User: The target is an MBL fold metallo-hydrolase from Actinomycetota, and the binder is a 94-residue minibinder.
Target sequence: MPPLDEVASGLWRFTVTRNGMPPTMTAYVLRDGEDTILVDPLVAGETEPLLAALDEIVCGRVRILVTTPFHVRGSELLWRRWRARHEVTIFGHEHCAARLDDRSAFRPLRGGETLDGGVRAHQIGRPRRAEIPFELPSHRALAFGDTVLEIDGELRVWPRHREIERRRTWYEQRFLPTLDALTRLDVERVLVTHGQPVLRDGARALAASLTRSPWRRSSLY
Starting binder sequence: SRFPEEDAEEFERLFREFERLYKSGSLSSKEFFKLADKMLDLLFRNIKDKKLKKKLEFIDDEVEYYMFNYVLSGVPVSRDTKYKTVKRLLEIYR

The two are predicted to dock like this:
């Protein structure tokens, strides 16, 4: 299987299955004019074919977008690989720093910033969500970490696992409304770390996912 | 301390319960989630400092991420992670 799958012009995904078992994890590389953007790059398994394929794609300035501190993944490895030939910057929530040995290429975000090329870092789950969805206007795309995933052809919102009043109140009053605001963006594509990306009518698919909120009482309590 | 006596007593009781279960090897992931949530509730109720609240919010997110992995993938919370998480909550308490 080819290491990169071009799902739209200048937009590739690469997927890793841990020890051949689900769930699969997906990362993205895309062209942004003369520059390159990666989202949550995972470098695991048989890495040489993937790295060679990424080397062929990478051009100009390289921006590695990390949607959550838990998805730093191969960002530092790729920075080390490309820094001699490219200007490489790693963007993410400030807590990503704890997962980097060398922070010299790291630029922390709070959410709400606009980066070069009109890339927007969004804020969700005020104030307690460390995930930063990224809006990628050159591809009319919105990229999530774990907040939204795809199951059986449908986008699904992060379930509420904890059955305590503080978490229920936060989920309903602080988290879901900020996610609902993102349904108003002019996006055709929704990129997810788990499952298949939505390549058309992304804003509508995201809006539909909010009507399917999968919260249930958890056996954790 | 800056905590009402009842909340301070309850936090310290939860920490002793954690220590007891942790040392005996009897602390399951589910029991860890319950203890951590109770400790977090006490801290969120009492901490007013913005920098400490941001630290709490990230720890709360980490616990949610551990629950996500536990529910979705069956991955238990490691013994080291349980210890480090509760130690960080205790540091904020003090």
């Amino acid at each position: 299987m080819p290491p990169l799958d071009e799902v739209a012009s200048g937009l590739w995904r690469f997927t890793v299955t841990r020890n051949g078992m689900p769930p699969t994890m997906t990362a993205y590389v895309l062209r942004d004019g003369e520059d390159t953007i990666l989202v949550d790059p995972l470098v695991a398994g048989e890495t040489e074919p993937l790295l060679a394929a990424l080397d062929e794609i990478v051009c100009g300035r390289v921006r590695i977008l990390v949607t959550t501190p838990f998805h730093v993944r191969g960002s530092e490895l790729l920075w080390r690989r490309w820094r001699a030939r490219h200007e490489v910057t790693i963007f993410g929530h400030e807590h990503c720093a704890a997962r980097l040995d060398d922070r010299s290429a790291f630029r922390p975000l709070r959410g709400g910033e606009t980066l070069d090329g009109g890339v927007r870092a969004h804020q969700i789950g005020r104030p307690r969500r460390a995930e930063i969805p990224f809006e990628l206007p050159s591809h009319r795309a919105l990229a999530f970490g774990d907040t939204v995933l795809e199951i059986d052809g449908e986008l699904r919102v992060w379930p509420r696992h904890r059955e305590i009043e503080r978490r229920r109140t936060w989920y309903e009053q602080r988290f879901l409304p900020t996610l609902d605001a993102l349904t108003r963006l002019d996006v055709e594509r929704v990129l997810v770390t788990h499952g298949q990306p939505v390549l058309r009518d992304g804003a509508r698919a995201l809006a539909a996912s909010l009507t399917r909120s999968p919260w249930r009482r958890s056996s954790l309590y | 301390s800056r905590f009402p006596e009842e909340d301070a007593e309850e936090f310290e009781r939860l920490f002793r319960e954690f220590e007891r279960l942790y040392k005996s090897g009897s602390l399951s992931s589910k029991e860890f989630f319950k203890l951590a949530d109770k400790m977090l509730d006490l801290l969120f109720r009492n901490i007013k400092d913005k920098k400490l609240k941001k630290k709490l919010e990230f720890i709360d997110d980490e616990v949610e991420y551990y629950m996500f992995n536990y529910v979705l993938s069956g991955v238990p919370v490691s013994r080291d992670t349980k210890y480090k998480t509760v130690k960080r909550l205790l540091e904020i308490y003090r």
The structures are computed models, and every effect on binding discussed here comes from a computed interface score, not an experiment. Take the starting design as the baseline. The first mutant is F58I/Y65I, both on the binder's third helix. Phe58 lies against the target's His95, and Tyr65 against the target's Phe70. Would you expect F58I/Y65I to destabilise the complex?

Expert: Yes, the complex is predicted to be less stable, so the baseline stays as it is. The model finds no reliable placement for either isoleucine. Losing the aromatic ring that faced His95 may be part of the cost, but the two replacements come together and can't be separated.

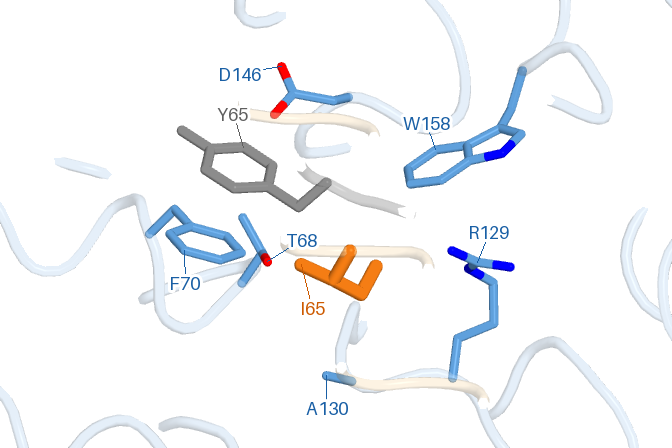
Y65I on the binder, with the old side chain in gray, the new one in orange and target residues including Phe70 and Trp158 in blue. The close-ups each come from a single predicted structure, whose polar contacts are dashed; some don't hold up in repeat predictions, and the text doesn't count them.

User: Next is Y65S/F68V. Tyr65 still covers Phe70, while Phe68, a little further along the same helix, rests on the target's Asp146 and Trp158. Is it a gain-of-affinity mutant?

Expert: No, predicted affinity is about unchanged, and the baseline stays. Ser65 still reaches Phe70, and Val68 keeps Trp158 but gives up Asp146. Elsewhere, the binder's Asp61 now meets Arg129, Leu72 meets Trp215, and the backbone of Val71 hydrogen-bonds to Arg217. These gains may offset the smaller side chains.

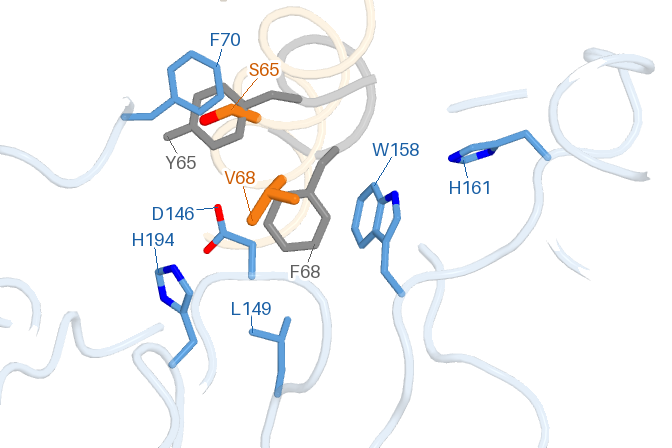
Y65S and F68V on the binder, beside the target's Phe70, Asp146 and Trp158.

User: Now a single replacement, E57H. Glu57, near the start of helix 3, lies along Arg128 in a target loop. If E57H were the only difference from the baseline, would predicted binding remain the same?

Expert: Yes, it would stay about the same in the prediction, so the baseline is kept. His57 leaves Arg128 and sits against Pro127 instead. The backbones of Val71 and Leu72 also gain hydrogen bonds, to Arg217 and Tyr221. One modest contact seems to be exchanged for others.

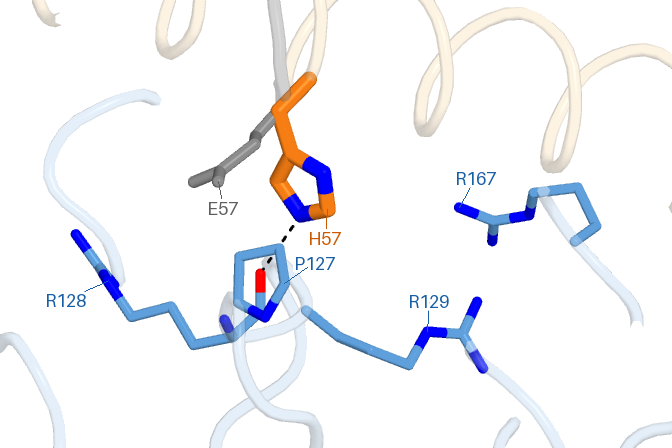
E57H on the binder, near the target's Pro127 and Arg128.

User: Consider K34N/E57P. Lys34, on helix 2, only grazes the target's Tyr221, and Glu57 is back against Arg128. Does this mutant show enhanced affinity over the baseline?

Expert: No, its predicted affinity is diminished, and the baseline stands. Neither new side chain can be placed with confidence. Proline is a poor fit inside a helix, so E57P may disturb the segment that carries much of the interface, though K34N came with it and isn't tested separately.

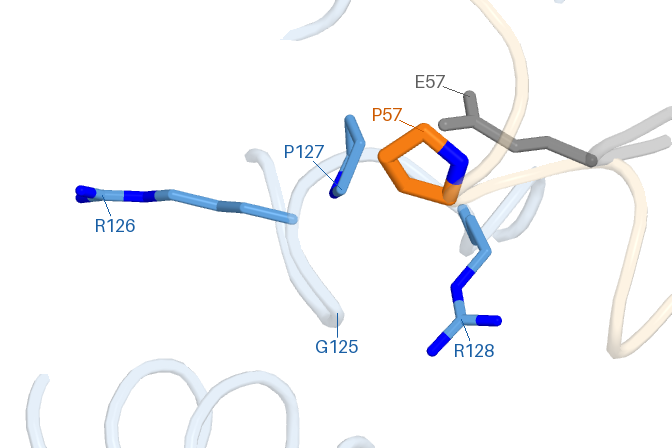
E57P on the binder, laid onto the earlier design's pose near the target's Pro127 and Arg128.

User: Then F44Y/V63I. Phe44, on helix 2, is in contact with Arg128 and Arg166, while Val63, on helix 3, lightly meets Arg162. True or false: with F44Y/V63I, the binder no longer binds the target as well as the baseline?

Expert: True as a prediction: it binds less well, and the baseline is unchanged. The mutant has no dependable modelled pose, so there are no new contacts to read. Both replacements are small, one adding a hydroxyl and the other a little bulk, and nothing in the contacts explains the drop.

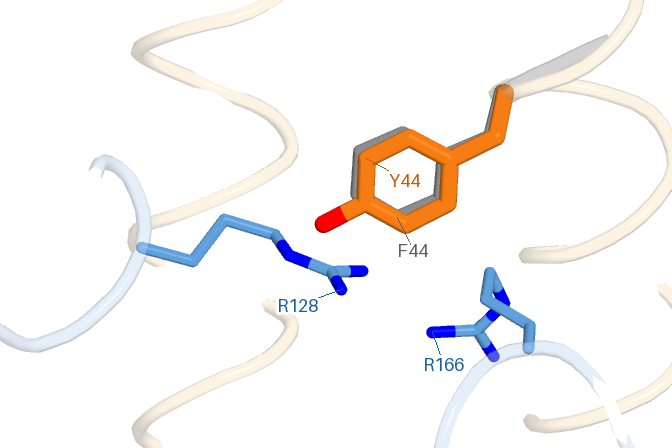
F44Y on the binder, laid onto the earlier design's pose beside the target's Arg128 and Arg166.

User: The next mutant is K54D/S73F, with one replacement towards each end of helix 3. Lys54 has no lasting target contact, and Ser73 just reaches Pro23. Is predicted binding worse or better?

Expert: Better, so K54D/S73F becomes the baseline. Phe73 now nestles among the target's Arg18, Pro23, Met25 and His194, whereas Asp54 still has no steady contact. The larger nonpolar surface at position 73 is a plausible source of the gain, but the two replacements aren't separated.

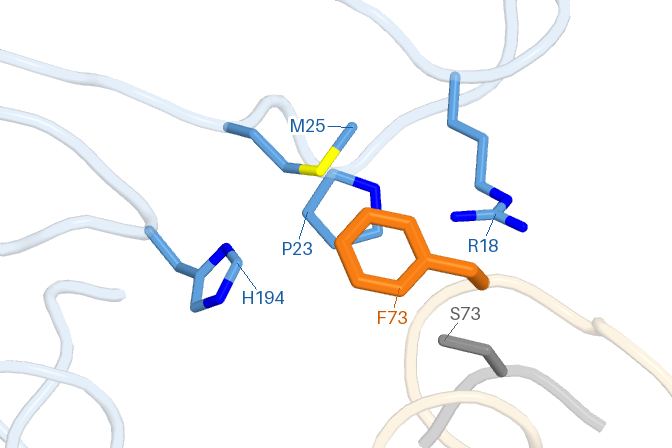
S73F on the binder, among the target's Arg18, Pro23, Met25 and His194.

User: On that new baseline, take K34R/E57Y/M67V/F68L. Lys34 lies against Tyr221, Glu57 lightly meets Arg128, and Met67 covers Leu220. Phe68 sits among Asp146, Leu149, Trp158 and His194. Would you expect this mutant to destabilise the complex?

Expert: Yes, the prediction is a less stable complex, and the baseline stays with K54D/S73F. The pose shifts. Arg34 loses its contact, Tyr57 moves to Pro127, and Val67 turns to His161 and Arg162. Leu68 keeps only Trp158. Phe58 gains His93 and Ala130, and the side chain of Asp61 hydrogen-bonds to the backbone of Ala130, but Asp61 and Glu62 leave Phe70 and Leu72 leaves Pro23. More contacts seem to be lost than gained, but with four replacements arriving together, no single one can be blamed.

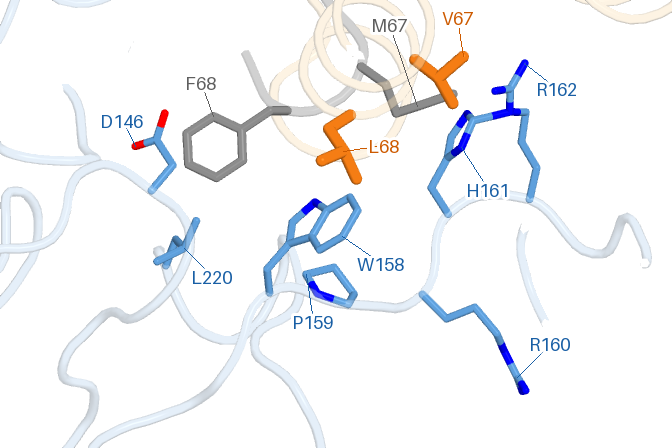
M67V and F68L on the binder, near the target's Asp146, Trp158, His161 and Leu220.

User: Next, D61H alone. Asp61, on helix 3, touches Phe70, in a target loop. Is D61H a gain-of-affinity substitution?

Expert: Yes, predicted affinity improves by a large margin, and D61H joins the baseline. His61 keeps Phe70 and adds Arg128 and Arg129. In the shifted pose, Asp54 and Glu57 reach Pro127 and Phe58 reaches Ala130, while Phe68 loses Asp146, Leu72 loses Pro23 and Phe73 loses Arg18. An aromatic ring offers Phe70 a better partner than a small charged group, which probably helps.

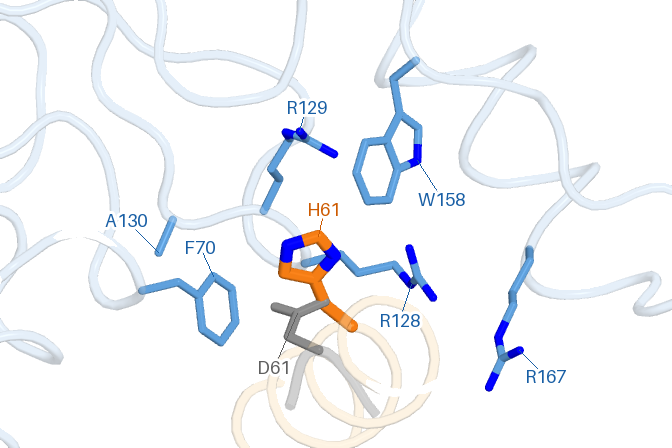
D61H on the binder, beside the target's Phe70, Arg128 and Arg129.

User: With His61 in place, try K38E. Lys38 is on helix 2 and has no steady target contact. If K38E were the only difference from the baseline, would predicted binding remain the same?

Expert: No, it would decrease greatly in the prediction, so Lys38 stays. Glu38 makes no steady contact either, but the pose shifts around it. Asp37 gains a salt bridge with Arg162, and the side chain of His61 hydrogen-bonds to the backbone of Ala130. In exchange, Asp54 loses Pro127, Glu57 loses Arg128, and the backbone of Asp60 loses its hydrogen bond to Arg128. Those contacts don't account for so large a fall.

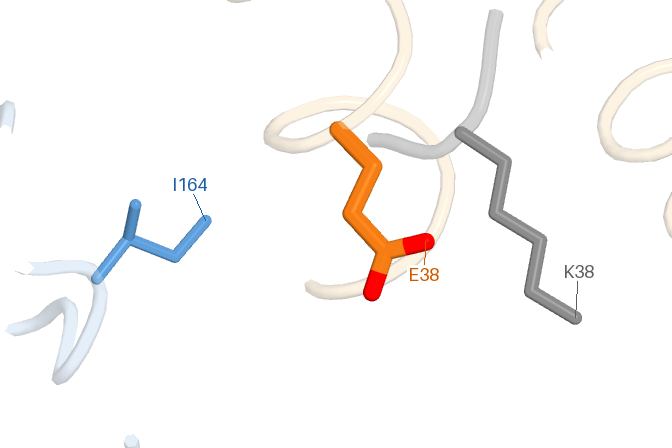
K38E on the binder, with the target's Ile164 nearby.

User: Back to position 57 with E57Y alone. In this baseline Glu57 touches Pro127 and Arg128 and forms a salt bridge with Arg174. Does the mutant show enhanced affinity?

Expert: No, predicted affinity is far lower, and Glu57 is retained. Tyr57 holds on to Pro127 only. Phe58 gains His93 and Glu64 gains a hydrogen bond to Trp158, but Asp54 leaves Pro127 and Asp60 loses both its salt bridge and its backbone hydrogen bond to Arg128. An uncharged tyrosine can't replace glutamate's salt bridge, which is a likely part of the loss.

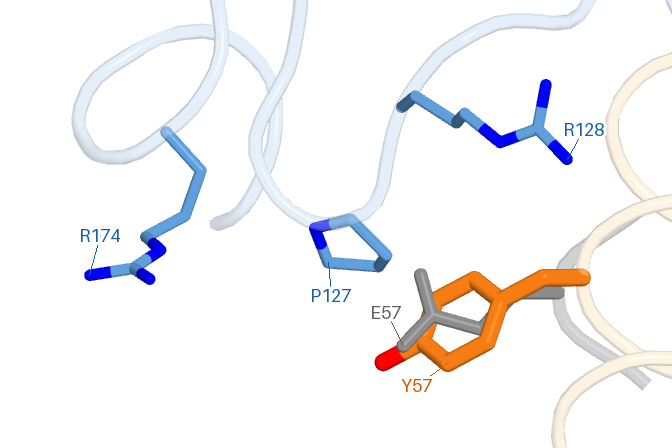
E57Y on the binder, near the target's Pro127, Arg128 and Arg174.

User: Now K38E returns in company: K38E/E64D/Y65H/M67A. Lys38 has no steady contact. Glu64 has a salt bridge with Arg128 and lies on Trp158 and Arg167, Tyr65 covers Phe70, and Met67 brushes His161. True or false: this mutant no longer binds as well as the baseline?

Expert: False; it is predicted to bind better, and all four replacements enter the baseline. After a shift in pose, Asp64 hydrogen-bonds to Trp158 and His161 and forms a salt bridge with Arg160. His65 stays on Phe70, Ala67 meets Arg160, and Glu38 slightly touches Arg166. On helix 2, Asp37 now pairs with Arg160 and Asp41 with Arg167, though Asp37 loses its salt bridge with Arg166, Phe44 loses contact with Arg166, and Asp54 leaves Pro127. The richer set of polar and charged contacts may explain the gain, without singling out any one replacement.

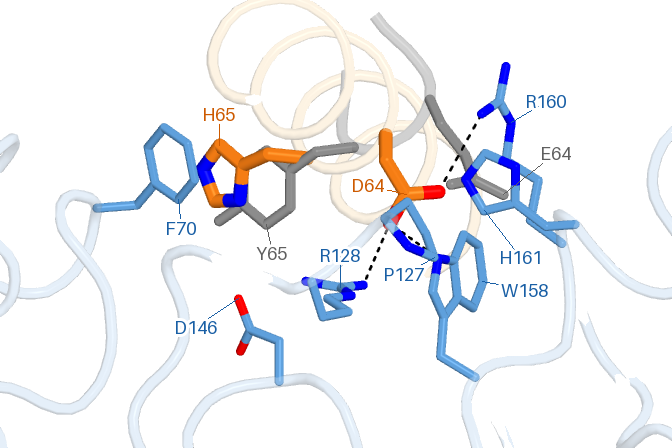
E64D and Y65H on the binder, near the target's Phe70, Trp158, Arg160 and His161.

User: From there, E57Y/F58Q. Glu57 now only skims Arg129, while Phe58 is surrounded by Pro69, Phe70, His95 and Ala130. Is predicted binding worse or better?

Expert: Far worse, so the baseline holds. Tyr57 makes slight contact with Glu163, and Gln58 has no steady partner. The pose shifts, Tyr70 gains Leu220, and helix 2 loses the contact between Asp37 and Arg167 and the salt bridge between Asp41 and Arg167. Replacing a nonpolar ring with a polar chain at position 58 probably hurts, but E57Y is present too.

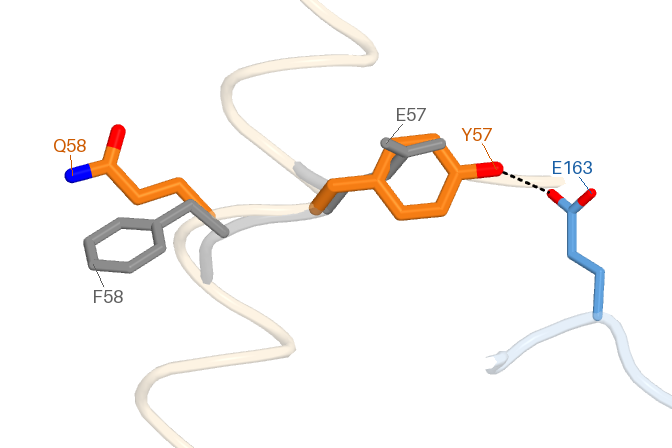
E57Y and F58Q on the binder, with the old binder laid onto the new pose and the target's Glu163 shown.

User: What about E57R alone, given that Glu57 has only that light touch on Arg129? Would you expect it to destabilise the complex?

Expert: Yes, strongly, according to the prediction, and Glu57 stays. Arg57 finds no steady contact, and the whole binder adopts a different pose. The replacement puts a positive charge near a target surface rich in arginine, so repulsion is a reasonable inference.

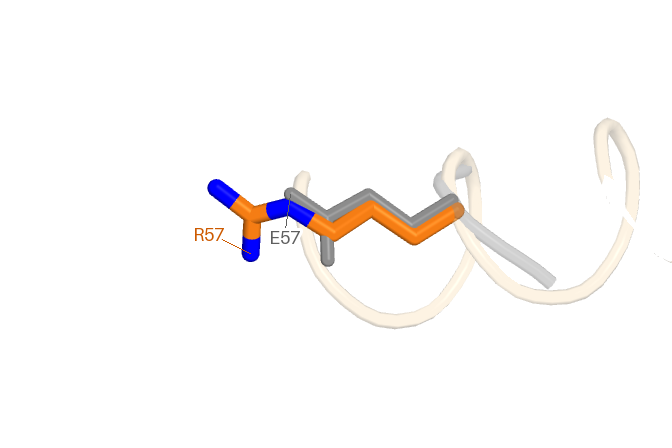
E57R on the binder, with the old binder laid onto the new pose and no target residue close enough to draw.

User: Next is V71L, further along helix 3. Val71 lies against two target tryptophans, Trp158 and Trp215. Is it a gain-of-affinity substitution?

Expert: No, predicted affinity is about the same, and the baseline keeps Val71. Leu71 stays on Trp158, gives up Trp215, and picks up Arg216 and Leu220. Both side chains are nonpolar, and the exchange of contacts looks roughly even.

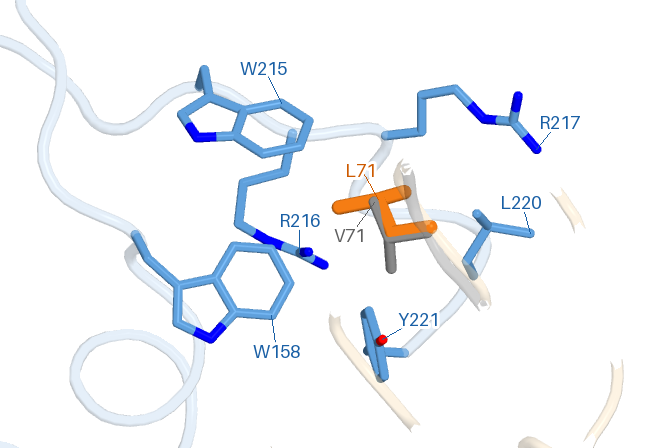
V71L on the binder, near the target's Trp158, Trp215, Arg216 and Leu220.

User: Then F33D/D54G/F58S/D60K. Phe33, on helix 2, lightly touches Arg160. Asp54 sits near Glu94, a like charge. Phe58 has its nonpolar surroundings, and Asp60 forms a salt bridge with Arg167. If these were the only differences from the baseline, would predicted binding remain the same?

Expert: No, it would decrease greatly, and none of the four is kept. The model gives no trustworthy pose for the mutant. D60K reverses the charge facing Arg167 and F58S removes a nonpolar ring, so either could contribute, but the combination can't apportion the damage.

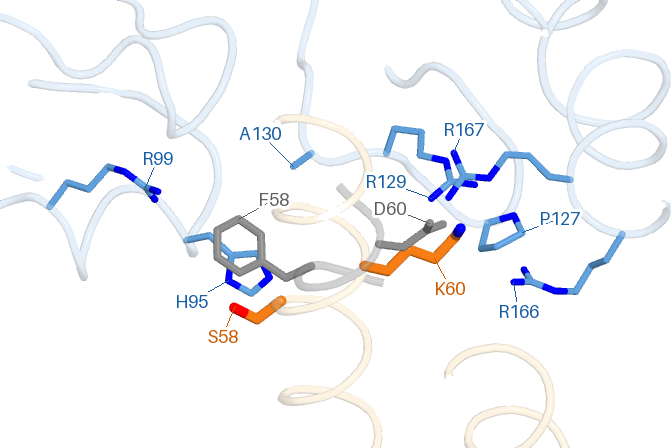
F58S and D60K on the binder, near the target's His95, Ala130, Arg166 and Arg167.

User: And D41E/E57D/E62L/F73L? Asp41 forms salt bridges with Arg166 and Arg167, Glu57 skims Arg129, Glu62 lies on Phe70, and Phe73 fills the space among Arg18, Pro23, Met25 and His194. Does this mutant show enhanced affinity?

Expert: No, its predicted affinity is far lower, and the baseline is unchanged. Glu41 keeps Arg166 but loses Arg167, Asp57 touches nothing steadily, and Leu62 remains on Phe70. Leu73 only brushes Pro22 and Pro23. Asp60 gains a salt bridge with Arg129 and Leu72 gains Leu149, while Asp37 leaves Arg167. The shrunken contact at position 73 is one likely factor among four replacements.

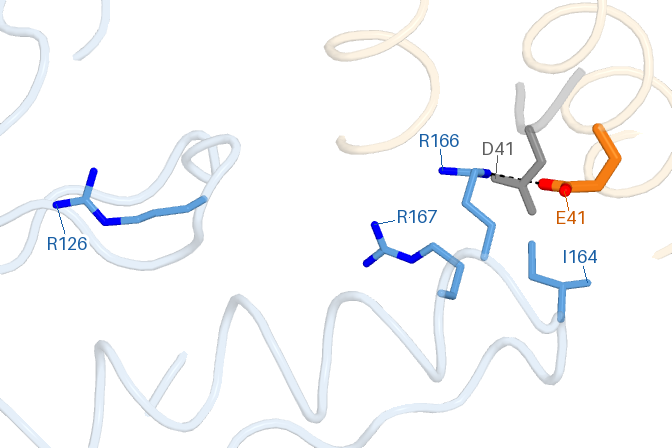
D41E on the binder, near the target's Arg166 and Arg167.

User: Which design is best overall, then?

Expert: The baseline that carries K38E/K54D/D61H/E64D/Y65H/M67A/S73F is the best, and it is predicted to bind far better than the starting design.
Best binder sequence: SRFPEEDAEEFERLFREFERLYKSGSLSSKEFFKLADEMLDLLFRNIKDKKLKDKLEFIDHEVDHYAFNYVLFGVPVSRDTKYKTVKRLLEIYR

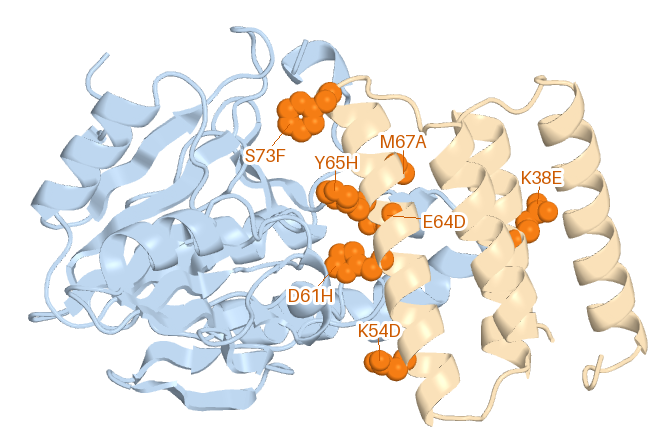
The whole complex, with the target in pale blue, the binder in pale orange and the side chains that differ from the start as orange spheres.

User: What does this target want from a binder?

Expert: The predictions favor a third helix with aromatic side chains at key points and acids facing the target's arginines. Phe58 suits the surroundings of Pro69, Phe70, His95 and Ala130; isoleucine, glutamine and serine there all appear in losing mutants, though never alone. His61 has the clearest support, since D61H by itself brings a large gain beside Phe70. Phe73 fits around Pro23, Met25 and His194, but its arrival and its loss both come with other replacements.

Acids at 37, 41, 60 and 64 match Arg160, Arg166 and Arg167, and Asp64 also reaches Trp158 and His161. At position 57, keep glutamate: tyrosine and arginine each fail alone, although histidine is neutral in the starting design. Avoid proline there as well, with the caution that it was tested only in a pair.

Some positions are more forgiving. Position 71 accepts valine or leucine, and position 65 can meet Phe70 with tyrosine, histidine or even serine. Position 38 depends on context: K38E is very harmful alone, yet belongs to a winning group of four. Its lesson is to judge a replacement in the design that will carry it.